Researcher: The binder covers a face of the target made mostly of beta strands, with hydrophobic side chains flanked by polar ones. The target sequence comes from DNA-directed RNA polymerase of a Thermoprotei archaeon, and the binder is a nanobody, numbered sequentially rather than by an antibody scheme.

Target: MIHIAERLTPDRVRPGDRYYKDTVTFEVVEVNKTADIRGMSIYIIAYRIIDHRGNRTFTSPVAHLFVTSGEDVKKHIMKVIDDYIKLRDQLLSAIR

Starting binder: QVQLQESGGGSVQAGGSLKLSCAASGRTSGISYIGWFRQAPGQDREFVATIDRDGSTNYADSVKGRFTISRDNAKNTGYLQMNSLKPEDTAVYYCAAFVRESRGSYKFTAYWGQGTQVTVSS

Predicted starting complex, target first:
Amino acid sequence: MIHIAERLTPDRVRPGDRYYKDTVTFEVVEVNKTADIRGMSIYIIAYRIIDHRGNRTFTSPVAHLFVTSGEDVKKHIMKVIDDYIKLRDQLLSAIR
Amino acid sequence: QVQLQESGGGSVQAGGSLKLSCAASGRTSGISYIGWFRQAPGQDREFVATIDRDGSTNYADSVKGRFTISRDNAKNTGYLQMNSLKPEDTAVYYCAAFVRESRGSYKFTAYWGQGTQVTVSS
């Protein structure tokens, strides 16, 4: 059987959805669909990063991810997680 | 109510630069994000960049390292510096302002400019 990865379009994203990588969780807080004057929808995904490392938990302020209706949201979510991990690791390296 | 006016579009050769401006007027104190989006003929509108009130930025992968978004809160104006332009950057560029619907809400009302054409020749 051949498995074909399914794209995650923004209309399928719901509050409470969670995406994981390493110790990091991307948690969807809210999803807003805005109509624009030109008839194209922008989705604004409110999210937080939760990072469980040992006995420590970091929870970020709510931030926003802006995507259009035709985009693969999972690529954007994984990039947000990867960027967080990169910054985290740079900061940890700098204080050591 | 927020009104947005883009400027700075035009035609350039590949490798050139342009700086777009987005002047906001009206009830501008509520603007949480200023963003740039673009739409090429026959394509869906694409996210380009956003900047929040504190100066935190996000960019589409396709423009990262080439485009810089900024804002001048005193002038209620956002900017998009576009360097190393490519023919695939050709599009109408739209400024957007995102105003929080209510205190404590994660929902926004979007206000849009009319768009400014950017054309990059090979």
């Amino acid at each position: 059987m051949i498995h074909i990865a399914e794209r995650l379009t923004p209309d399928r994203v719901r509050p409470g959805d969670r995406y994981y990588k390493d110790t990091v969780t991307f948690e969807v807080v809210e999803v807003n669909k805005t109509a624009d004057i030109r008839g194209m929808s922008i989705y604004i995904i409110a999210y937080r990063i939760i990072d469980h490392r040992g006995n420590r938990t970091f929870t970020s302020p709510v931030a926003h991810l802006f995507v259009t209706s035709g985009e693969d949201v999972k690529k954007h979510i994984m990039k947000v997680i990867d960027d967080y991990i990169k910054l985290r690791d740079q900061l940890l390296s700098a204080i050591r | 109510q927020v009104q947005l006016q883009e400027s700075g579009g035009g035609s350039v050769q590949a490798g050139g630069s342009l700086k777009l401006s987005c002047a906001a007027s009206g009830r501008t104190s509520g603007i949480s994000y200023i963003g740039w989006f673009r739409q090429a003929p026959g394509q869906d509108r694409e996210f380009v960049a956003t900047i929040d009130r504190d100066g935190s930025t996000n960019y589409a992968d396709s423009v990262k390292g080439r485009f810089t978004i900024s804002r001048d809160n005193a002038k209620n104006t956002g900017y998009l510096q576009m360097n190393s332009l490519k023919p695939e950057d050709t599009a109408v560029y739209y400024c957007a302002a995102f105003v929080r619907e209510s205190r404590g809400s994660y929902k926004f009302t979007a206000y849009w400019g009319q768009g400014t054409q950017v054309t990059v020749s090979s």

Modeller: The structures and binding effects here are computed rather than measured, and may be mistaken. Each candidate is compared with the current lead, initially the starting binder.

Researcher: Is binding preserved, improved or reduced by N58->S in CDR2 with F98->W in CDR3?

Modeller: Greatly reduced, the prediction says. The binder's N58 has no steady contact, while F98 rests on the target's I44 and F66. Tryptophan may be too bulky there, but the candidate has no reliable pose, and neither mutation is isolated.

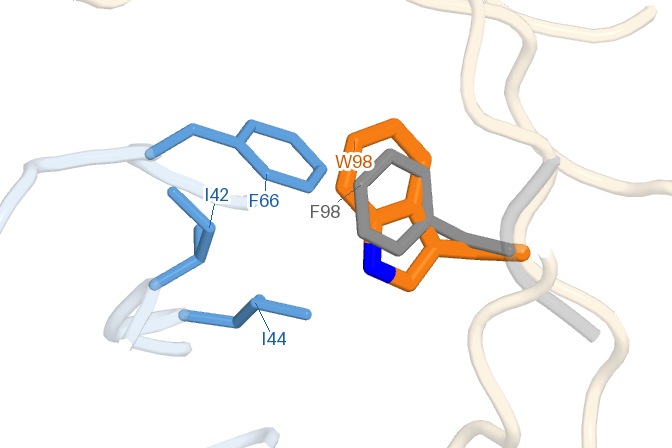
F98->W is overlaid on the earlier pose near target I42, I44 and F66, with the old side chain gray, the new one orange and the target's residues blue. These views use one predicted model apiece and draw its polar contacts as dashes; the text goes by what most predictions agree on, which may be fewer bonds.

Researcher: Tell me plainly whether G104->T in CDR3 helps or harms binding.

Modeller: Neither, really, as modelled. Glycine and threonine both lack lasting contact with the target, so the added side chain seems to have nothing to grip. The current lead stays.

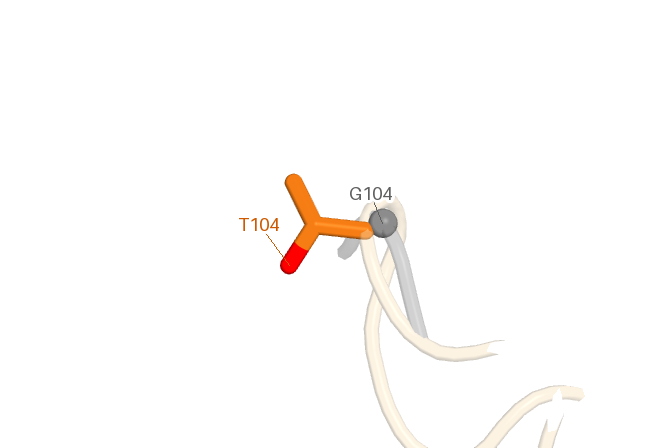
G104->T is shown with no target residue close enough to draw.

Researcher: Do F98->D and F108->H, both in CDR3, make this a better binder?

Modeller: No, a far worse one by prediction. In the current lead, F98 covers target I44 and F66, while F108 covers I44 and H64 and makes a backbone hydrogen bond to target N32. Polar replacements are probably costly to bury there, though no dependable pose emerges to show it.

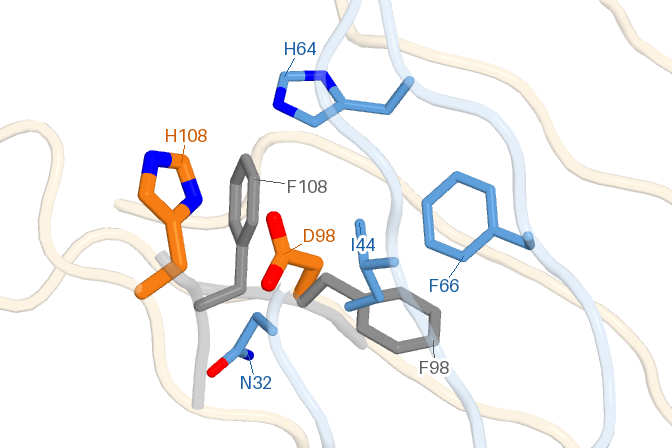
F98->D and F108->H are overlaid on the earlier pose near target N32, I44, H64 and F66.

Researcher: What would you expect Y106->F in CDR3 to do to binding strength?

Modeller: Probably nothing. Both rings lie against target V29, E30, A46 and V62, which suggests the hydroxyl adds little. The current lead keeps its tyrosine.

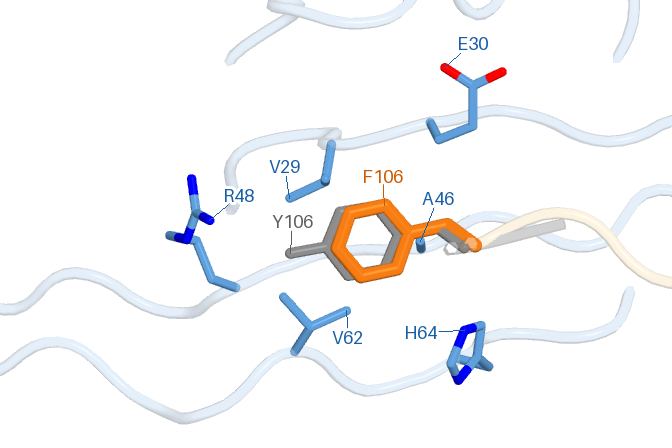
Y106->F is shown with target V29, E30, A46 and V62.

Researcher: Do Y33->L in CDR1 and Y106->K preserve, improve or reduce binding?

Modeller: They are predicted to reduce it sharply. The binder's Y33 hydrogen-bonds to target H64 and leans on H64 and F66, while Y106 covers a largely nonpolar patch. Losing both rings plausibly weakens two anchors at once, but the new pose is too uncertain to tell.

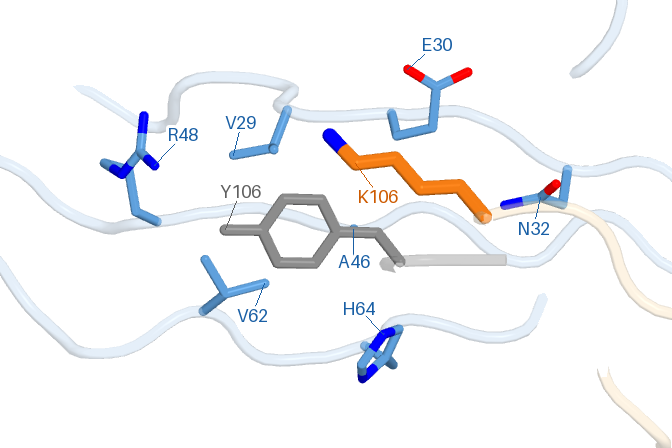
Y106->K is shown with target V29, E30, A46 and V62.

Researcher: Does N58->R help or harm?

Modeller: It helps, according to the prediction. The asparagine has no steady partner, and the arginine comes near target K79, another positive charge, so the contacts don't explain the gain. This candidate becomes the current lead.

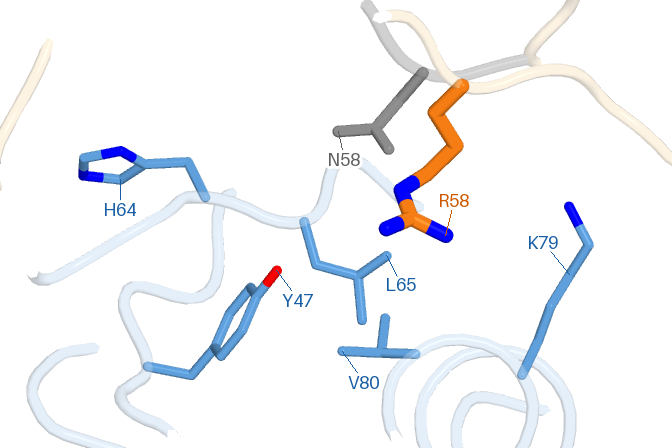
N58->R is shown with target Y47, H64, L65, K79 and V80.

Researcher: Does K107->Y in CDR3 make a better binder?

Modeller: No, a worse one, as computed. The lysine forms a salt bridge with target E30 and touches E30 and N32. Tyrosine still touches both but offers a neutral hydrogen bond to E30, possibly a poorer match for that acid. The binder's R45 also leaves the like charge of target R38, evidently without making up the loss.

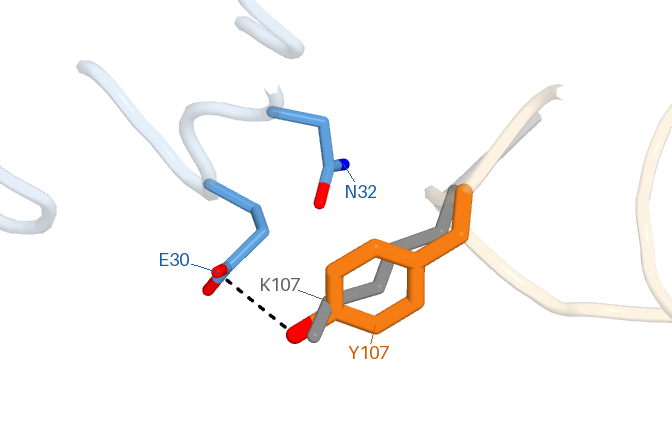
K107->Y is shown with target E30 and N32.

Researcher: What do you expect S32->Y in CDR1 to do to binding, if anything?

Modeller: Probably strengthen it. Neither side chain touches the target consistently, so any effect may be indirect, perhaps through the loop's shape. The current lead now carries Y32 and R58.

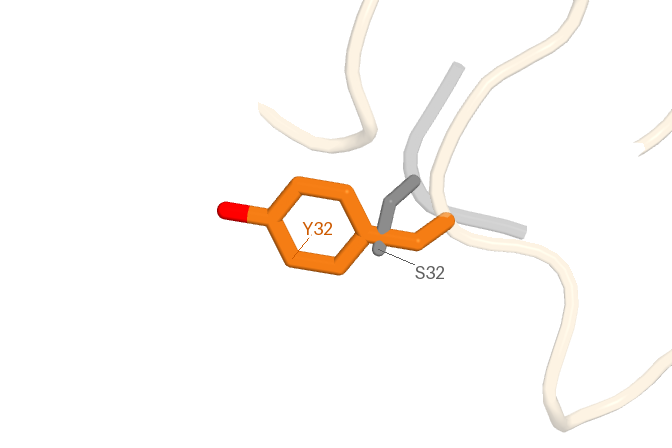
S32->Y is shown with no target residue near enough to draw.

Researcher: Is binding preserved, improved or reduced following Y33->N?

Modeller: Heavily reduced, in the prediction. The tyrosine contacts target H64 and F66, whereas the asparagine candidate finds no trustworthy pose. Asparagine can hydrogen-bond but has little nonpolar surface, so this lone mutation suggests that the ring matters.

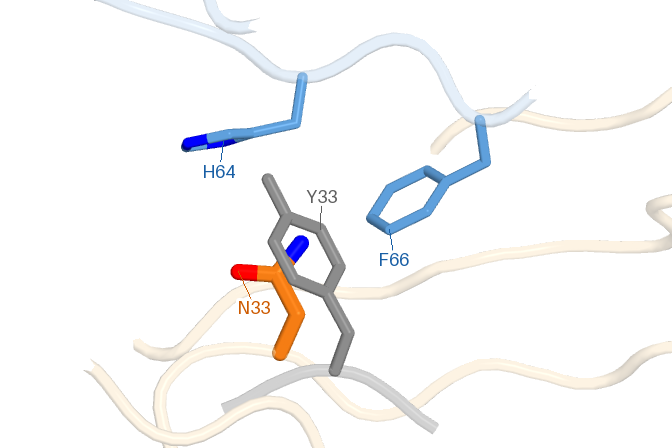
Y33->N is shown with target H64 and F66.

Researcher: Tell me whether F98->T with A110->F, also in CDR3, helps or harms.

Modeller: It harms predicted binding substantially. T98 keeps target I44 but loses F66. F110 spreads over target N32, K33, T34, I42 and I44, where alanine meets only T34. The binder shifts, gaining some packing but losing the hydrogen bond from its Y33 to H64 and the salt bridge from its R45 to D36. The added ring apparently cannot stand in for the one removed.

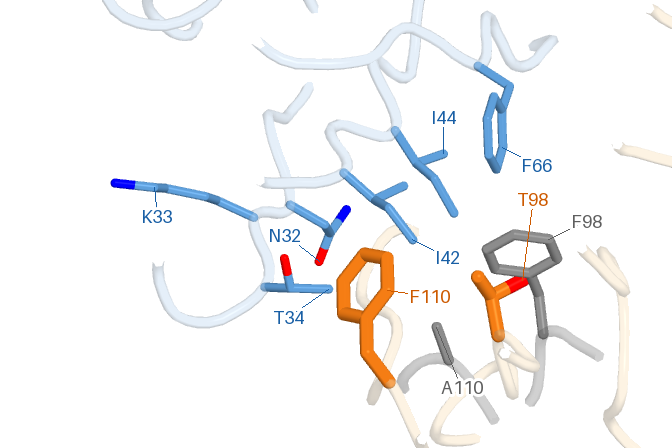
F98->T and A110->F are shown with target N32, K33, T34, I42, I44 and F66.

Researcher: Do R58->Y and K107->Y together make a better binder?

Modeller: No, a much worse one is predicted. R58, which in the current lead hydrogen-bonds to target Y47, gives way to a ring that lies on L65, K79 and V80 and hydrogen-bonds to H76. Y107 again adds a hydrogen bond to target E30. The binder's K64 gains a salt bridge to D83, while its D44 leaves M40. These contacts don't explain so large a drop, although K107->Y is already unfavorable alone.

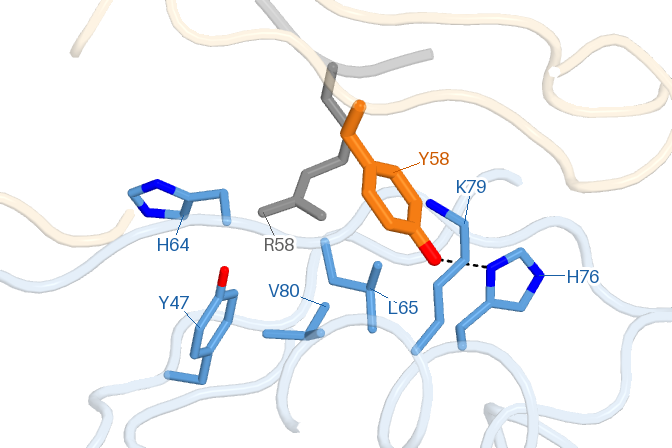
R58->Y is shown with target Y47, L65, H76, K79 and V80.

Researcher: What would you expect from F98->W with A110->G?

Modeller: Probably much weaker binding. Tryptophan keeps target I44 and F66, reaches T34 and I42, and hydrogen-bonds to T34, while G110 only grazes T34. The binder's Y106 gains a backbone hydrogen bond to N32. Crowding by tryptophan or a looser loop from glycine could outweigh those gains, but the two cannot be separated.

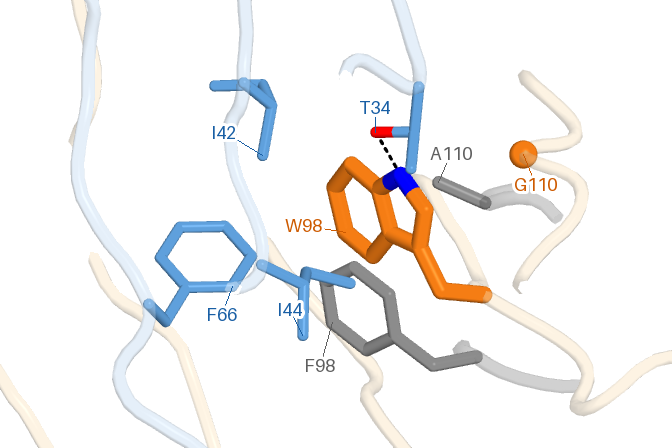
F98->W and A110->G are shown with target T34, I42, I44 and F66.

Researcher: Is binding preserved, improved or reduced by Y33->F with T109->D in CDR3?

Modeller: Improved, as modelled. F33 gives up the hydrogen bond to target H64 but keeps its packing on H64 and F66 and adds I44. D109 brushes target T34, where threonine has no steady contact. The pose shifts, so the binder's Y32 meets H64, its F37 meets M40, and its D44 moves from M40 to R38, while its R45 loses bonds to D36 and T68. A purely nonpolar ring may sit better here, though either mutation could be responsible. Both join the current lead.

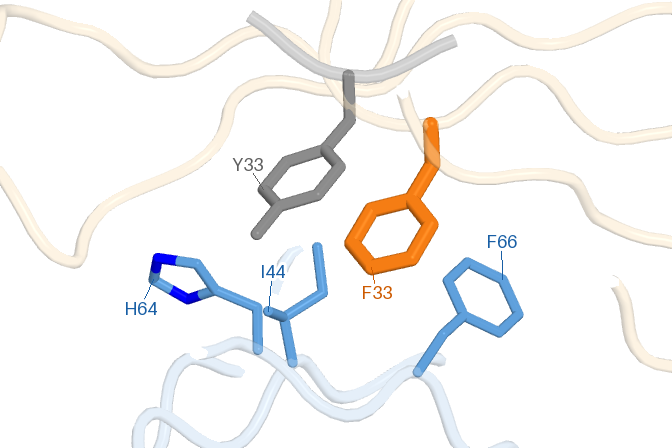
Y33->F is shown with target I44, H64 and F66.

Researcher: Plainly, does Y106->I help or harm?

Modeller: It harms, by prediction. Tyrosine now spans target V29, E30 and A46, while isoleucine reaches only E30. Since phenylalanine is tolerated earlier, the position seems to need a ring's reach as well as hydrophobicity.

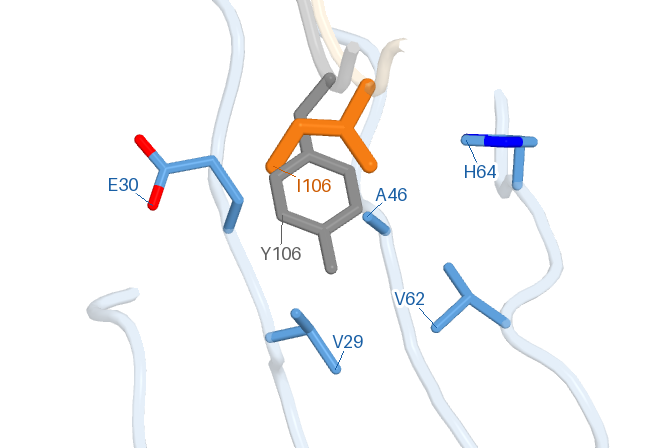
Y106->I is shown with target V29, E30 and A46.

Researcher: Do F98->T and F108->T make this a better binder?

Modeller: No, the modelled binder is far worse. F98 now covers target T34, I42 and F66, and F108 covers I44 and H64, with backbone hydrogen bonds to N32 and T34. Small threonines would presumably leave that surface poorly filled, though the candidate has no credible pose to inspect.

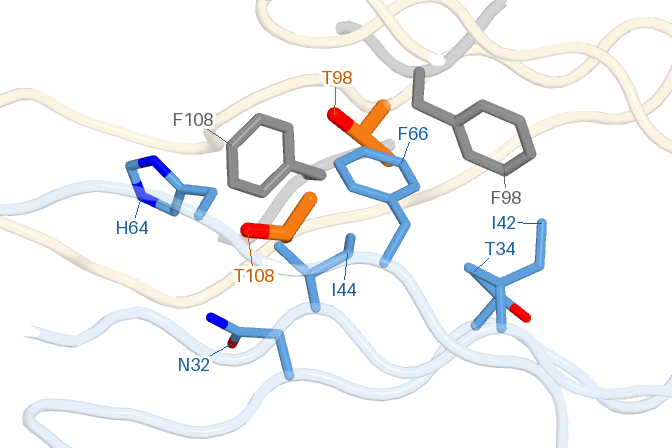
F98->T and F108->T are shown with target N32, T34, I42, I44, H64 and F66.

Researcher: What should R58->Q with R100->S in CDR3 do to binding strength?

Modeller: Probably weaken it greatly. Glutamine preserves the hydrogen bond that R58 now makes to the backbone of target F66, but trades contact with H76 for L65 and F66. Serine loses R100's hydrogen bond to target H64. The binder's F108 gains contact with N32, but its D44 loses R38, salt bridge included, and G39. The lost polar links may explain the drop, without singling out either mutation.

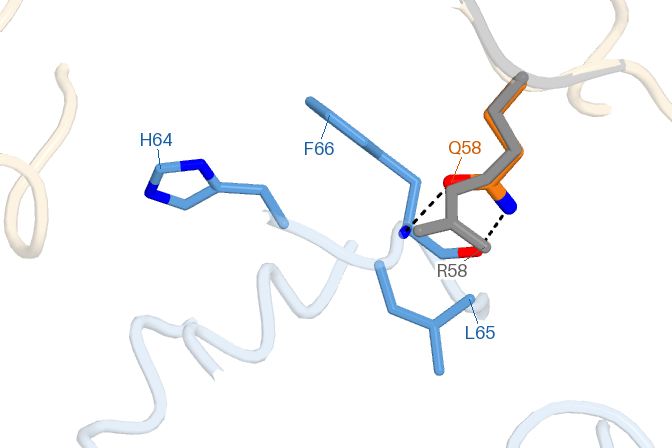
R58->Q is shown near target H64, L65 and F66, with the old binder overlaid on the new pose.

Researcher: Does A110->P preserve, improve or reduce binding?

Modeller: The prediction is a steep reduction. Alanine only skims target T34 and A35, and proline yields no convincing pose. Proline restricts the backbone and removes its amide hydrogen, which could disturb the nearby stretch where F108 bonds to the target's strand.

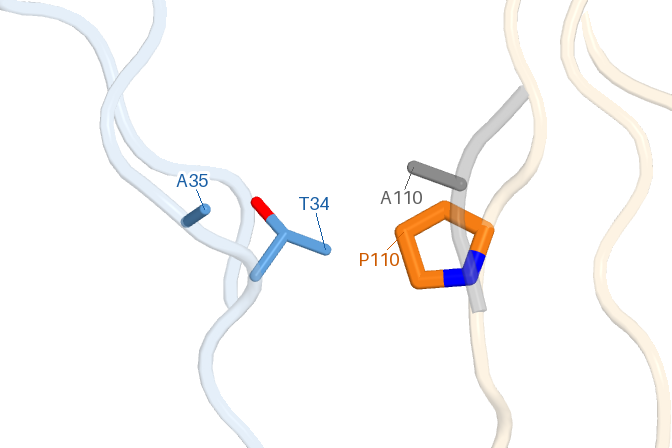
A110->P is shown with target T34 and A35.

Researcher: Does K107->Y help or harm in the current lead?

Modeller: It harms predicted binding severely. Here the lysine makes only glancing contact with target N32, yet tyrosine leaves no reliable pose. The earlier E30 salt bridge is already absent, so losing it cannot be the general explanation, and the contacts offer no other.

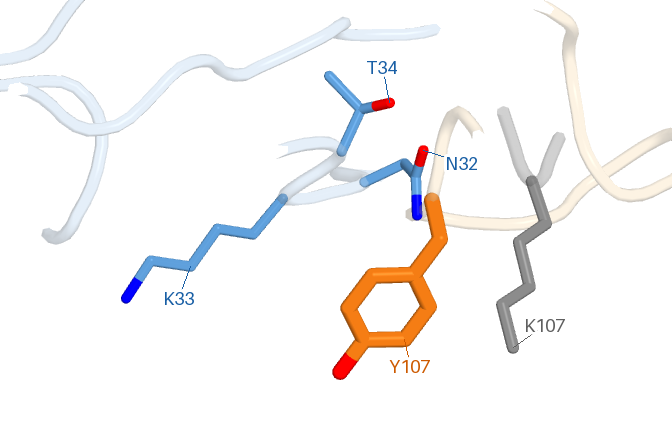
K107->Y is overlaid on the earlier pose near target N32, K33 and T34.

Researcher: Which design is best overall?

Modeller: The one carrying S32->Y, Y33->F, N58->R and T109->D. Its predicted binding is far better than the starting binder's, and its interface is modelled with confidence.

Final binder: QVQLQESGGGSVQAGGSLKLSCAASGRTSGIYFIGWFRQAPGQDREFVATIDRDGSTRYADSVKGRFTISRDNAKNTGYLQMNSLKPEDTAVYYCAAFVRESRGSYKFDAYWGQGTQVTVSS

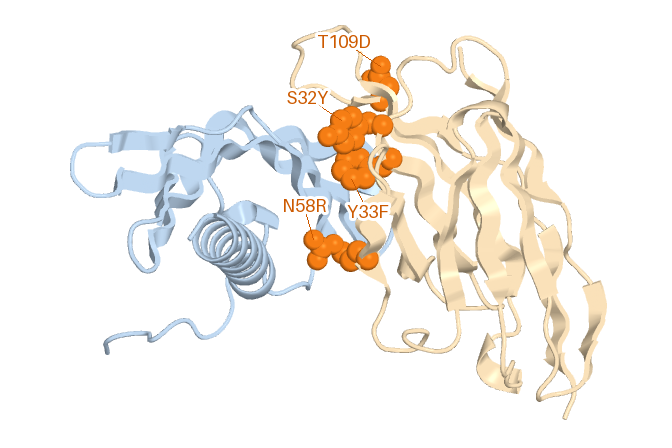
The whole final complex is shown with the target pale blue, the binder pale orange and the side chains that differ from the start as orange spheres.

Researcher: What does this target want from a binder?

Modeller: The predictions favor aromatic cover over target I42, I44, H64 and F66, supplied by the binder's F33, F98 and F108, with F108's backbone bonded to target N32 and T34. Binder position 106 suits tyrosine or phenylalanine, reaching target V29 and A46. Framework F37, F47 and W112 extend the packing, though no candidate varies them.

Around that core, the predictions favor tyrosine at binder position 32, arginine at 58 and lysine over tyrosine at 107. The binder's R100 bonds to target H64 and its D44 pairs with target R38, but their separate worth is untested, as is that of D109.

They disfavor asparagine at binder position 33, isoleucine at 106 and proline at 110. Every candidate replacing F98 or F108 also fares far worse, always with a second mutation present, so keeping both is prudent. Extra contacts alone do not ensure better predicted binding.